Sequence variants of a nanobody designed against a Uvs104 domain protein

Target, the Uvs104 domain protein from Pseudomonadota: MPLEYLRAIERDALPILECVPENVDKLRVLNAAGMVEVQLAPVDAPVQTARVLCVTGLGCATLRAPSVPRSSPRPSLRIPEPIDSD

Starting nanobody, numbered sequentially along its chain: QLQLQESGPGLVKPSETLSLTCTVSGGSISSSYLPWGWIRQPPGKGLEWIGHIDSNGTTEYNPSLENRVTISVDTSKNQFSLKLSSVTAADTAVYYCARLFRVILHSHGADADYRGQGTLVTVSS

Predicted structure:
Amino acid sequence: MPLEYLRAIERDALPILECVPENVDKLRVLNAAGMVEVQLAPVDAPVQTARVLCVTGLGCATLRAPSVPRSSPRPSLRIPEPIDSD
Amino acid sequence: QLQLQESGPGLVKPSETLSLTCTVSGGSISSSYLPWGWIRQPPGKGLEWIGHIDSNGTTEYNPSLENRVTISVDTSKNQFSLKLSSVTAADTAVYYCARLFRVILHSHGADADYRGQGTLVTVSS
């Protein structure tokens, strides 16, 4: 799961503010493994977000390994335009 | 299901304050772990993140607008609002309220899982 999130990171869009708690948890794991640089809210903060600054050299090298799967739906990089089909 | 609806004047005079309200139904602002925000799209341009407020009242604003923008929440009405002061014609845009899950900090983009239909605000004398 954390490696799948790492693969889904669009590095040319960084830095980002990640607001989804499940993804912040994955970022904690990736940060501890030295694969990303992140700024995390204090552990006692009532709202948990993360600023993802970059993918490290170790993170990039891990992504080039042949067995790293993709799994996460990609969020849009931009607020979508109003849906015409509505 | 969660729904967001913008309300406010569609026409604002230059130098005045643009004021919009977003009414949230089908869920509570105060129970959300995601921030509530405003984005806009000027005619012929891309989307621009204006700012957001979390359930604790902590705000973050686009640096290019932060001197003129205030976002607030009224939990008793389940609403959040935008005030943008000292408007000019450059502030003419479609304004959306949204629940944001990601902000692209360098390009001032944002991604939302729920948003309103948008409301056009024209700044004109």
């Amino acid at each position: 799961m954390p490696l799948e999130y790492l693969r889904a990171i669009e590095r040319d869009a960084l830095p980002i503010l990640e607001c989804v708690p499940e993804n912040v948890d994955k970022l904690r794991v990736l940060n501890a493994a030295g694969m990303v640089e992140v700024q995390l809210a204090p552990v006692d903060a009532p709202v948990q977000t993360a600023r993802v600054l970059c993918v490290t050299g170790l993170g990039c090298a891990t992504l080039r390994a042949p067995s790293v799967p993709r799994s996460s739906p990609r969020p849009s990089l931009r607020i979508p335009e109003p849906i015409d089909s509505d | 299901q969660l729904q967001l609806q913008e309300s406010g004047p569609g026409l604002v005079k230059p130098s005045e304050t643009l004021s919009l309200t977003c009414t949230v139904s089908g869920g509570s602002i105060s129970s959300s772990y995601l921030p509530w925000g405003w984005i806009r799209q000027p005619p012929g341009k891309g989307l621009e993140w204006i700012g957001h407020i979390d359930s604790n009242g902590t705000t973050e604003y686009n640096p290019s607008l932060e001197n003129r923008v205030t976002i607030s929440v009224d939990t008793s009405k389940n609403q959040f609002s935008l005030k943008l002061s000292s408007v000019t014609a450059a502030d003419t845009a479609v304004y959306y309220c949204a629940r944001l899950f990601r902000v692209i900090l360098h390009s001032h983009g944002a991604d939302a899982d729920y948003r309103g239909q948008g409301t056009l605000v024209t700044v004109s004398s």

All structures and binding changes described here were predicted by computation, not measured.

The first mutant, His106Ser, replaced a CDR3 histidine that rested against target Ala13 and hydrogen-bonded to its backbone. The modelled interface improved, and this mutant became the running best. Serine kept the bond to Ala13 and added a backbone-to-backbone hydrogen bond with target Pro15, perhaps because its smaller side chain let the loop settle closer.

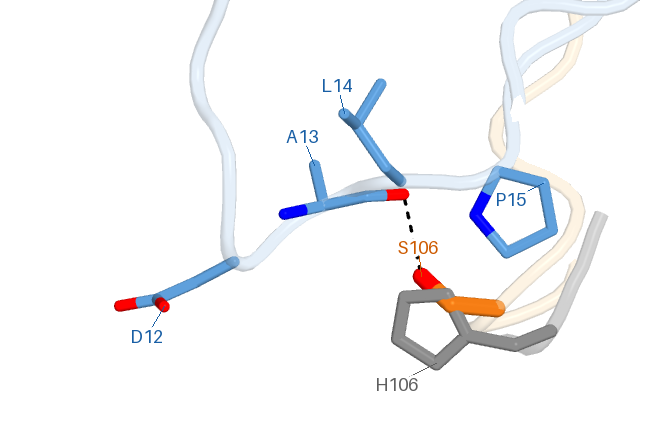
His106Ser beside target Ala13 and Pro15, with the old side chain in gray, the new one in orange and target residues in blue. Each close-up shows one of several predicted models, with close polar atoms joined by dashes; the description keeps to bonds found in a majority of the models.

Leu100Val shortened a CDR3 side chain that only grazed target Cys19. Computed binding went down, so leucine stayed. Valine made the same marginal contact, leaving the loss without an evident cause at the interface.

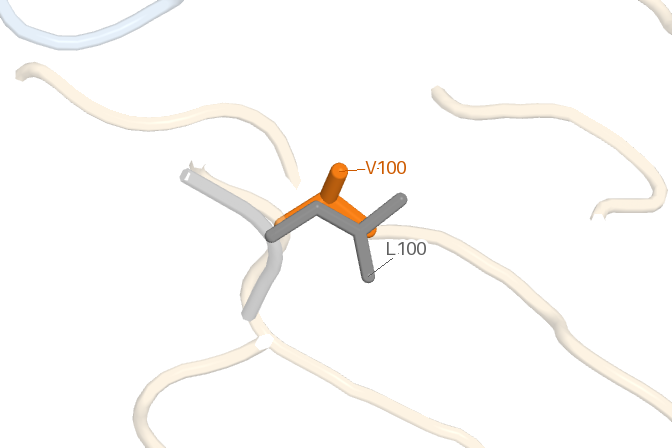
Leu100Val, with no target residue near enough to be drawn.

In CDR2, His52Met replaced a histidine lying just within reach of target Leu17. The modelled interface deteriorated, and the swap was dropped. Methionine actually met Leu17 more fully, so the added hydrophobic contact did not account for the result.

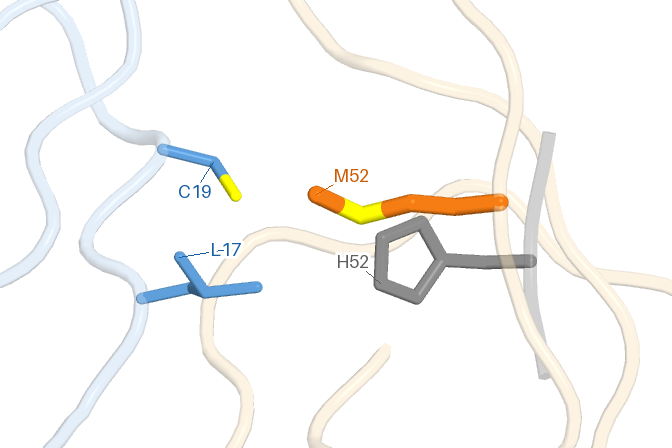
His52Met with target Leu17 and Cys19.

Pro35Phe put an aromatic ring in place of the CDR1 proline that sat against target Cys19. Computed binding fell far below that of the running best, and proline was retained. The mutant could not be placed reliably on the target. Phenylalanine may have been too bulky, or the loop may have needed proline's constraint on the backbone.

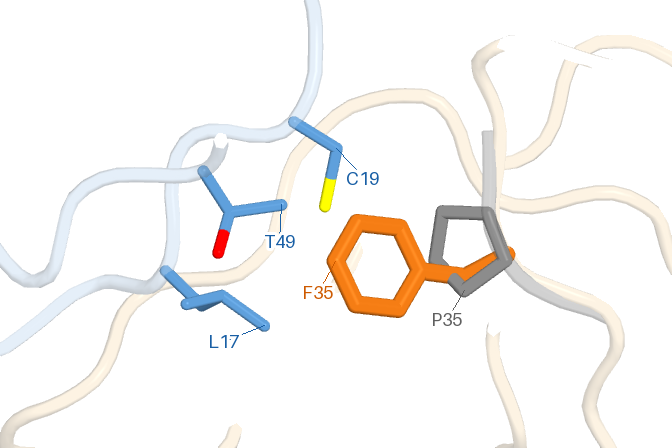
Pro35Phe laid onto the earlier pose, with target Leu17, Cys19 and Thr49.

The neighbouring CDR1 swap, Leu34Tyr, changed a residue in contact with target Cys19 and Val20. The modelled interface deteriorated sharply, and leucine was kept. No dependable binding arrangement emerged, possibly because this nonpolar patch could not accommodate a longer, rigid side chain with a polar tip.

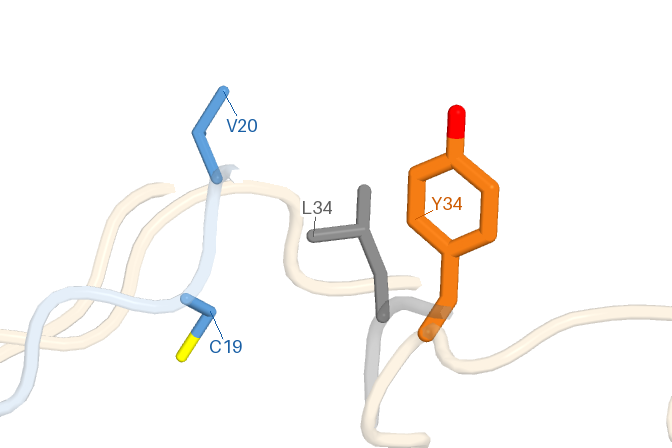
Leu34Tyr superposed on the earlier pose, beside target Cys19 and Val20.

Arg102Leu removed the charge from a CDR3 position that leaned on target Ile16. Computed binding went down steeply, so arginine remained. The mutant's position was too uncertain to assign contacts. Although leucine would ordinarily suit an isoleucine neighbour, arginine's reach or charge apparently mattered here.

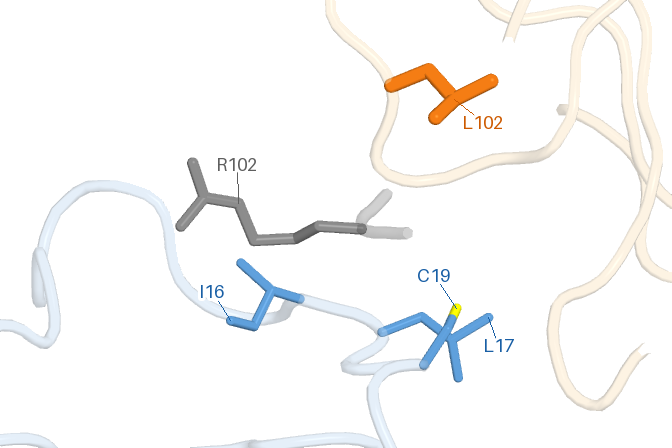
Arg102Leu laid onto the earlier pose, with target Ile16, Leu17 and Cys19.

Tyr33Lys/Asp54Phe/Leu100Ile altered one residue in each CDR: Tyr33 had contacted target Pro21, Asp54 had lain against target Val47, and Leu100 had skimmed target Cys19. Computed binding went up, and all three swaps entered the running best. Lys33 still met Pro21 and Ile100 still skimmed Cys19, whereas Phe54 covered both Val47 and target Thr49. The nanobody also shifted, loosening the contact of its Asn56 with target Pro46. Replacing a carboxylate with a nonpolar ring beside valine plausibly helped, but the gain could not be assigned to any one swap.

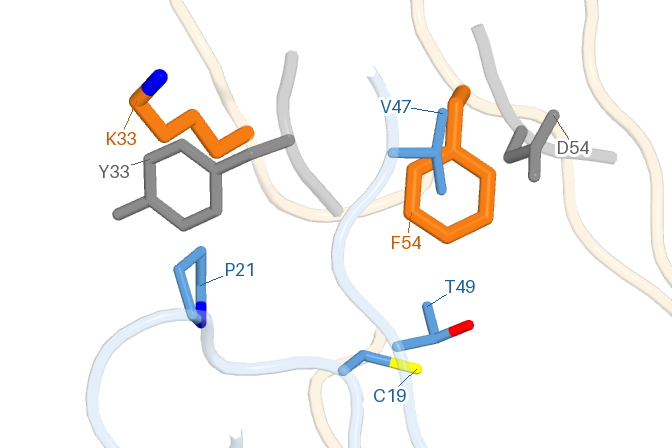
Tyr33Lys and Asp54Phe with target Cys19, Pro21, Val47 and Thr49.

His52Leu/Ile100Val/Leu105Thr combined swaps in CDR2 and CDR3. His52 had brushed target Leu17 and Cys19, and Ile100 only Cys19, while Leu105 had nestled among target Pro15, Ile16, Leu17 and Arg51. The modelled interface deteriorated greatly, and none of the swaps was kept. Leu52 brushed only Leu17, and Val100 had no persistent contact. Thr105 retained a main-chain hydrogen bond to Pro15 and added another bond to that backbone, but lost the packing against Pro15 and Arg51. That loss probably contributed, even though binder Ile104 gained contact with target Ala13.

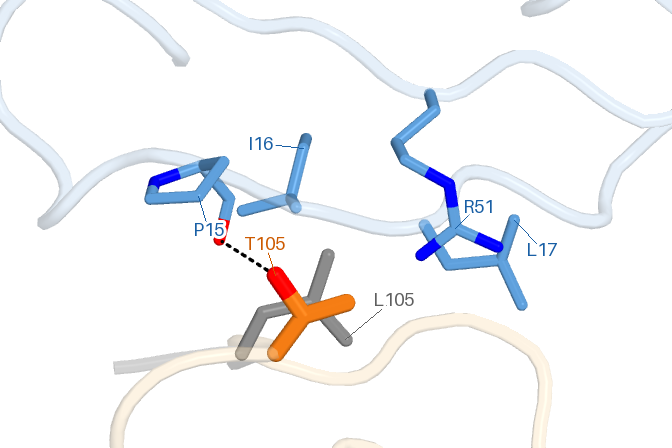
The Leu105Thr swap of the triple mutant, with target Pro15, Ile16, Leu17 and Arg51.

Phe101Val/Val103Tyr/Ile104Trp changed the stretch of CDR3 running along a target strand. Phe101 and Val103 had formed main-chain hydrogen bonds with target Cys19 and Leu17, their side chains meeting target Val20 and Leu17, respectively. Ile104 had lightly touched target Ala13, Pro15 and Ile16. Computed binding dropped heavily, and the mutant was set aside. No reliable complex was predicted. The two enlarged side chains may have disrupted the backbone pairing, though their effects were not separated.

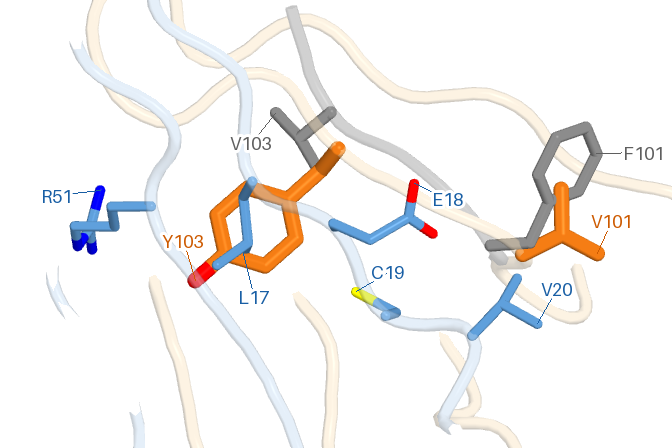
Phe101Val and Val103Tyr laid onto the earlier pose, with target Leu17 through Val20 and Arg51.

Ile104Tyr changed only the isoleucine that sat loosely by target Ala13, Pro15 and Ile16. The modelled interface improved, and tyrosine was carried forward. Its ring lay against Ala13 and Ile16, probably filling space that isoleucine had left open. Binder Arg102 also switched its salt bridge from target Asp12 to Glu18, which may have contributed.

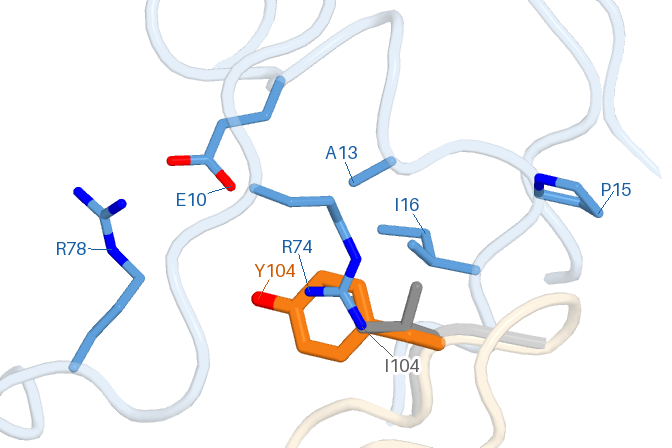
Ile104Tyr, with the old binder laid onto the new pose near target Ala13, Pro15 and Ile16.

Asn56Leu/Arg102Asn/Asp113Arg replaced three polar residues. In CDR2, Asn56 had grazed target Pro46 and Val47; in CDR3, Arg102 had engaged target Ile16 and Glu18, and Asp113 had touched target Ile83. Computed binding went down by a wide margin, leaving the running best unchanged. In a shifted pose, Leu56 and Asn102 made only glancing contacts, and Arg113 made no lasting one. Binder Tyr104 moved from target Ala13 to Asp12, and binder Leu105 lost target Arg51. Removal of the Glu18 salt bridge was a likely contributor, but was not isolated.

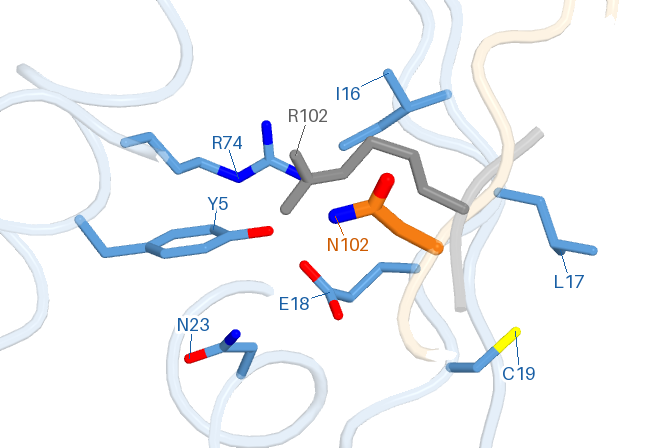
Arg102Asn with nearby target residues, including Ile16, Leu17, Glu18 and Cys19.

In Leu34Ile/Phe54Trp/Ala110His, the original leucine had contacted target Cys19, Val20 and Ile83, the phenylalanine had covered target Val47 and Thr49, and the CDR3 alanine had lacked a regular partner. Computed binding was essentially unchanged, and the swaps were not adopted. Ile34 kept only Val20, Trp54 kept both partners, and His110 found none, while binder Thr58 gained contact with Val47. Losses and gains may have offset each other.

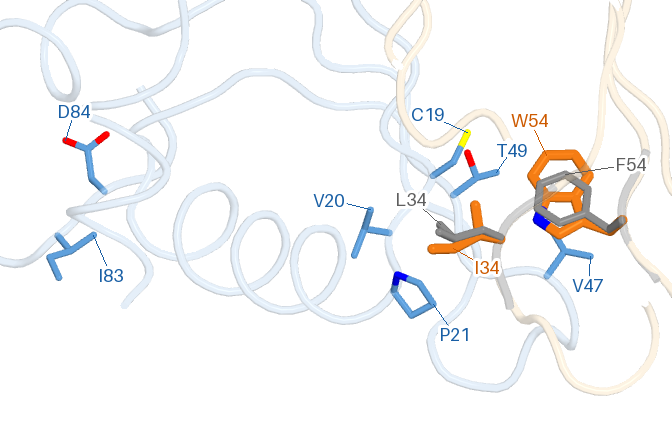
Leu34Ile and Phe54Trp with target residues including Cys19, Val20, Val47, Thr49 and Ile83.

Phe54Leu/Thr58Leu/Glu60Gly was confined to CDR2. Besides the ring lying over target Val47 and Thr49, it replaced Thr58, which brushed Val47, and Glu60, at the fringe of target Leu17, Thr49 and Arg51. The modelled interface deteriorated, and the running best stood. Leu54 reached only Val47, and neither Leu58 nor Gly60 held a contact. Binder Asn56 settled against Val47, apparently without making up for the reduced coverage.

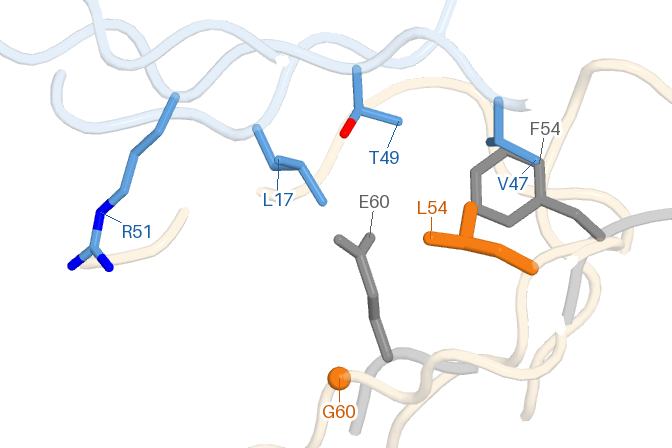
Phe54Leu and Glu60Gly with target Leu17, Val47, Thr49 and Arg51.

As a single swap, Phe54Leu removed just the ring spanning target Val47 and Thr49. Computed binding went down, and phenylalanine was retained. Leucine again kept Val47 and lost Thr49. Together with the tolerated tryptophan-containing mutant, this suggested that the site favoured a broad aromatic face over hydrophobicity alone.

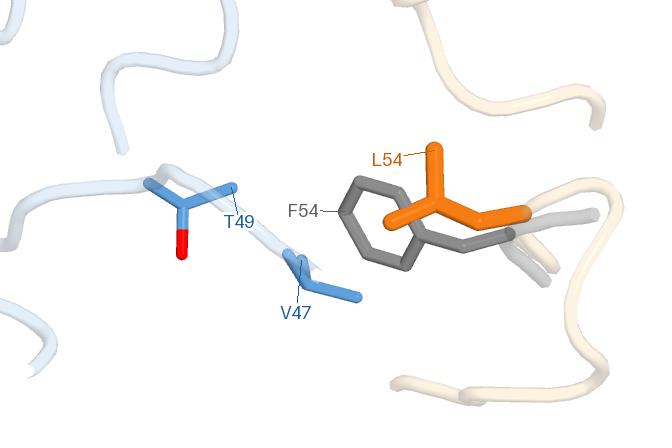
Phe54Leu alone, with target Val47 and Thr49.

Phe101Val trimmed a CDR3 ring that touched target Val20, Pro80 and Ile83 in the running best. The modelled interface was about as good as before, and Phe101 stayed. Valine gave up Pro80 and Ile83 but preserved the Val20 contact and the main-chain bond to target Cys19, which were probably the more important interactions. This swap alone was therefore unlikely to explain the heavy loss in Phe101Val/Val103Tyr/Ile104Trp.

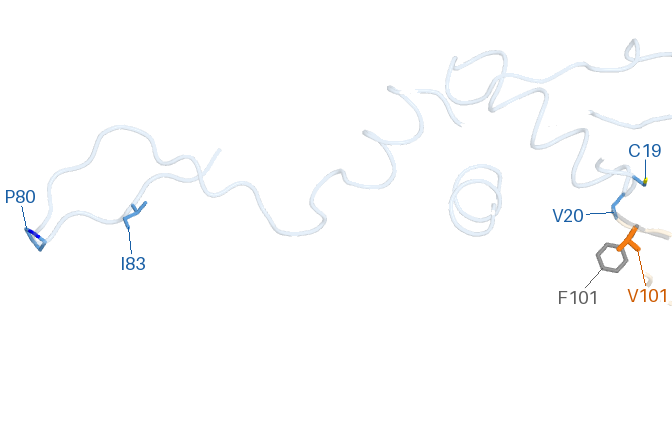
Phe101Val with target Cys19, Val20, Pro80 and Ile83.

Tyr104Phe removed the hydroxyl from the ring resting on target Ala13 and Ile16. Computed binding held roughly level, so tyrosine remained. Phenylalanine made the same contacts, implying that the ring, rather than its hydroxyl, supplied the advantage over isoleucine.

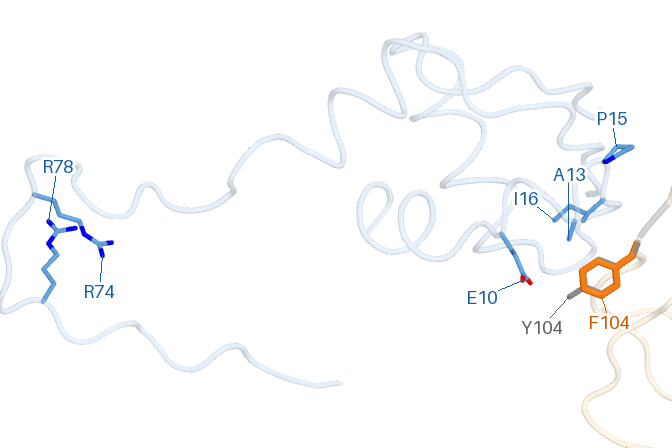
Tyr104Phe with target residues including Ala13, Pro15 and Ile16.

Leu105Thr, on its own, placed a small polar side chain where leucine had met target Pro15, Ile16, Leu17 and Arg51. The modelled interface deteriorated, and the swap was discarded. Threonine kept the main-chain bond to Pro15 and formed an additional bond to that backbone, but lost leucine's packing. The new hydrogen bond seemed a poor exchange for buried nonpolar surface.

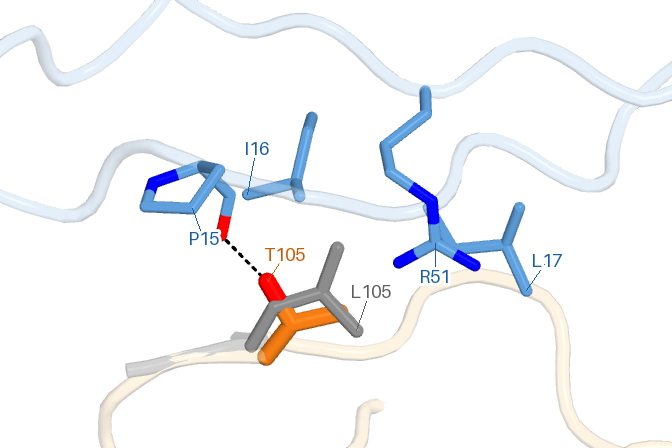
Leu105Thr alone, with target Pro15, Ile16, Leu17 and Arg51.

The best design overall carried Tyr33Lys/Asp54Phe/Leu100Ile/Ile104Tyr/His106Ser. Its interface was confidently predicted, and its computed binding was far better than that of the starting nanobody.

Its sequence was: QLQLQESGPGLVKPSETLSLTCTVSGGSISSSKLPWGWIRQPPGKGLEWIGHIFSNGTTEYNPSLENRVTISVDTSKNQFSLKLSSVTAADTAVYYCARIFRVYLSSHGADADYRGQGTLVTVSS

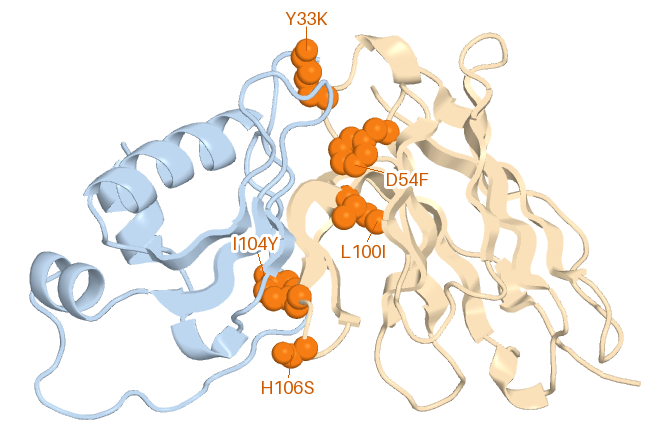
The final complex, with the target in pale blue, the binder in pale orange and side chains that differ from the start as orange spheres.

Overall, the predictions favoured a binder whose CDR3 paired with the target backbone, joining binder positions 101, 103 and 105 to target Cys19, Leu17 and Pro15. Along this stretch of the binder, they favoured arginine at 102 within reach of target Glu18, tyrosine or phenylalanine at 104 against target Ala13 and Ile16, and leucine at 105. Position 101 accepted phenylalanine or valine, while Val103 was never varied alone. Serine was preferred to histidine at 106, although it was not among the main contacts of the final complex.

Outside CDR3, the predictions favoured an aromatic residue at binder position 54 spanning target Val47 and Thr49, and compact nonpolar residues at 34 and 35 against target Cys19 and Val20. Binder Lys33 and Asp113 added contacts with target Pro21 and Ile83, but their individual value was untested. The swaps to avoid in the binder were tyrosine at 34, phenylalanine at 35, methionine at 52, leucine at 54, valine at 100, leucine at 102 and threonine at 105, as well as the combinations that enlarged both 103 and 104 or removed the salt bridge to target Glu18.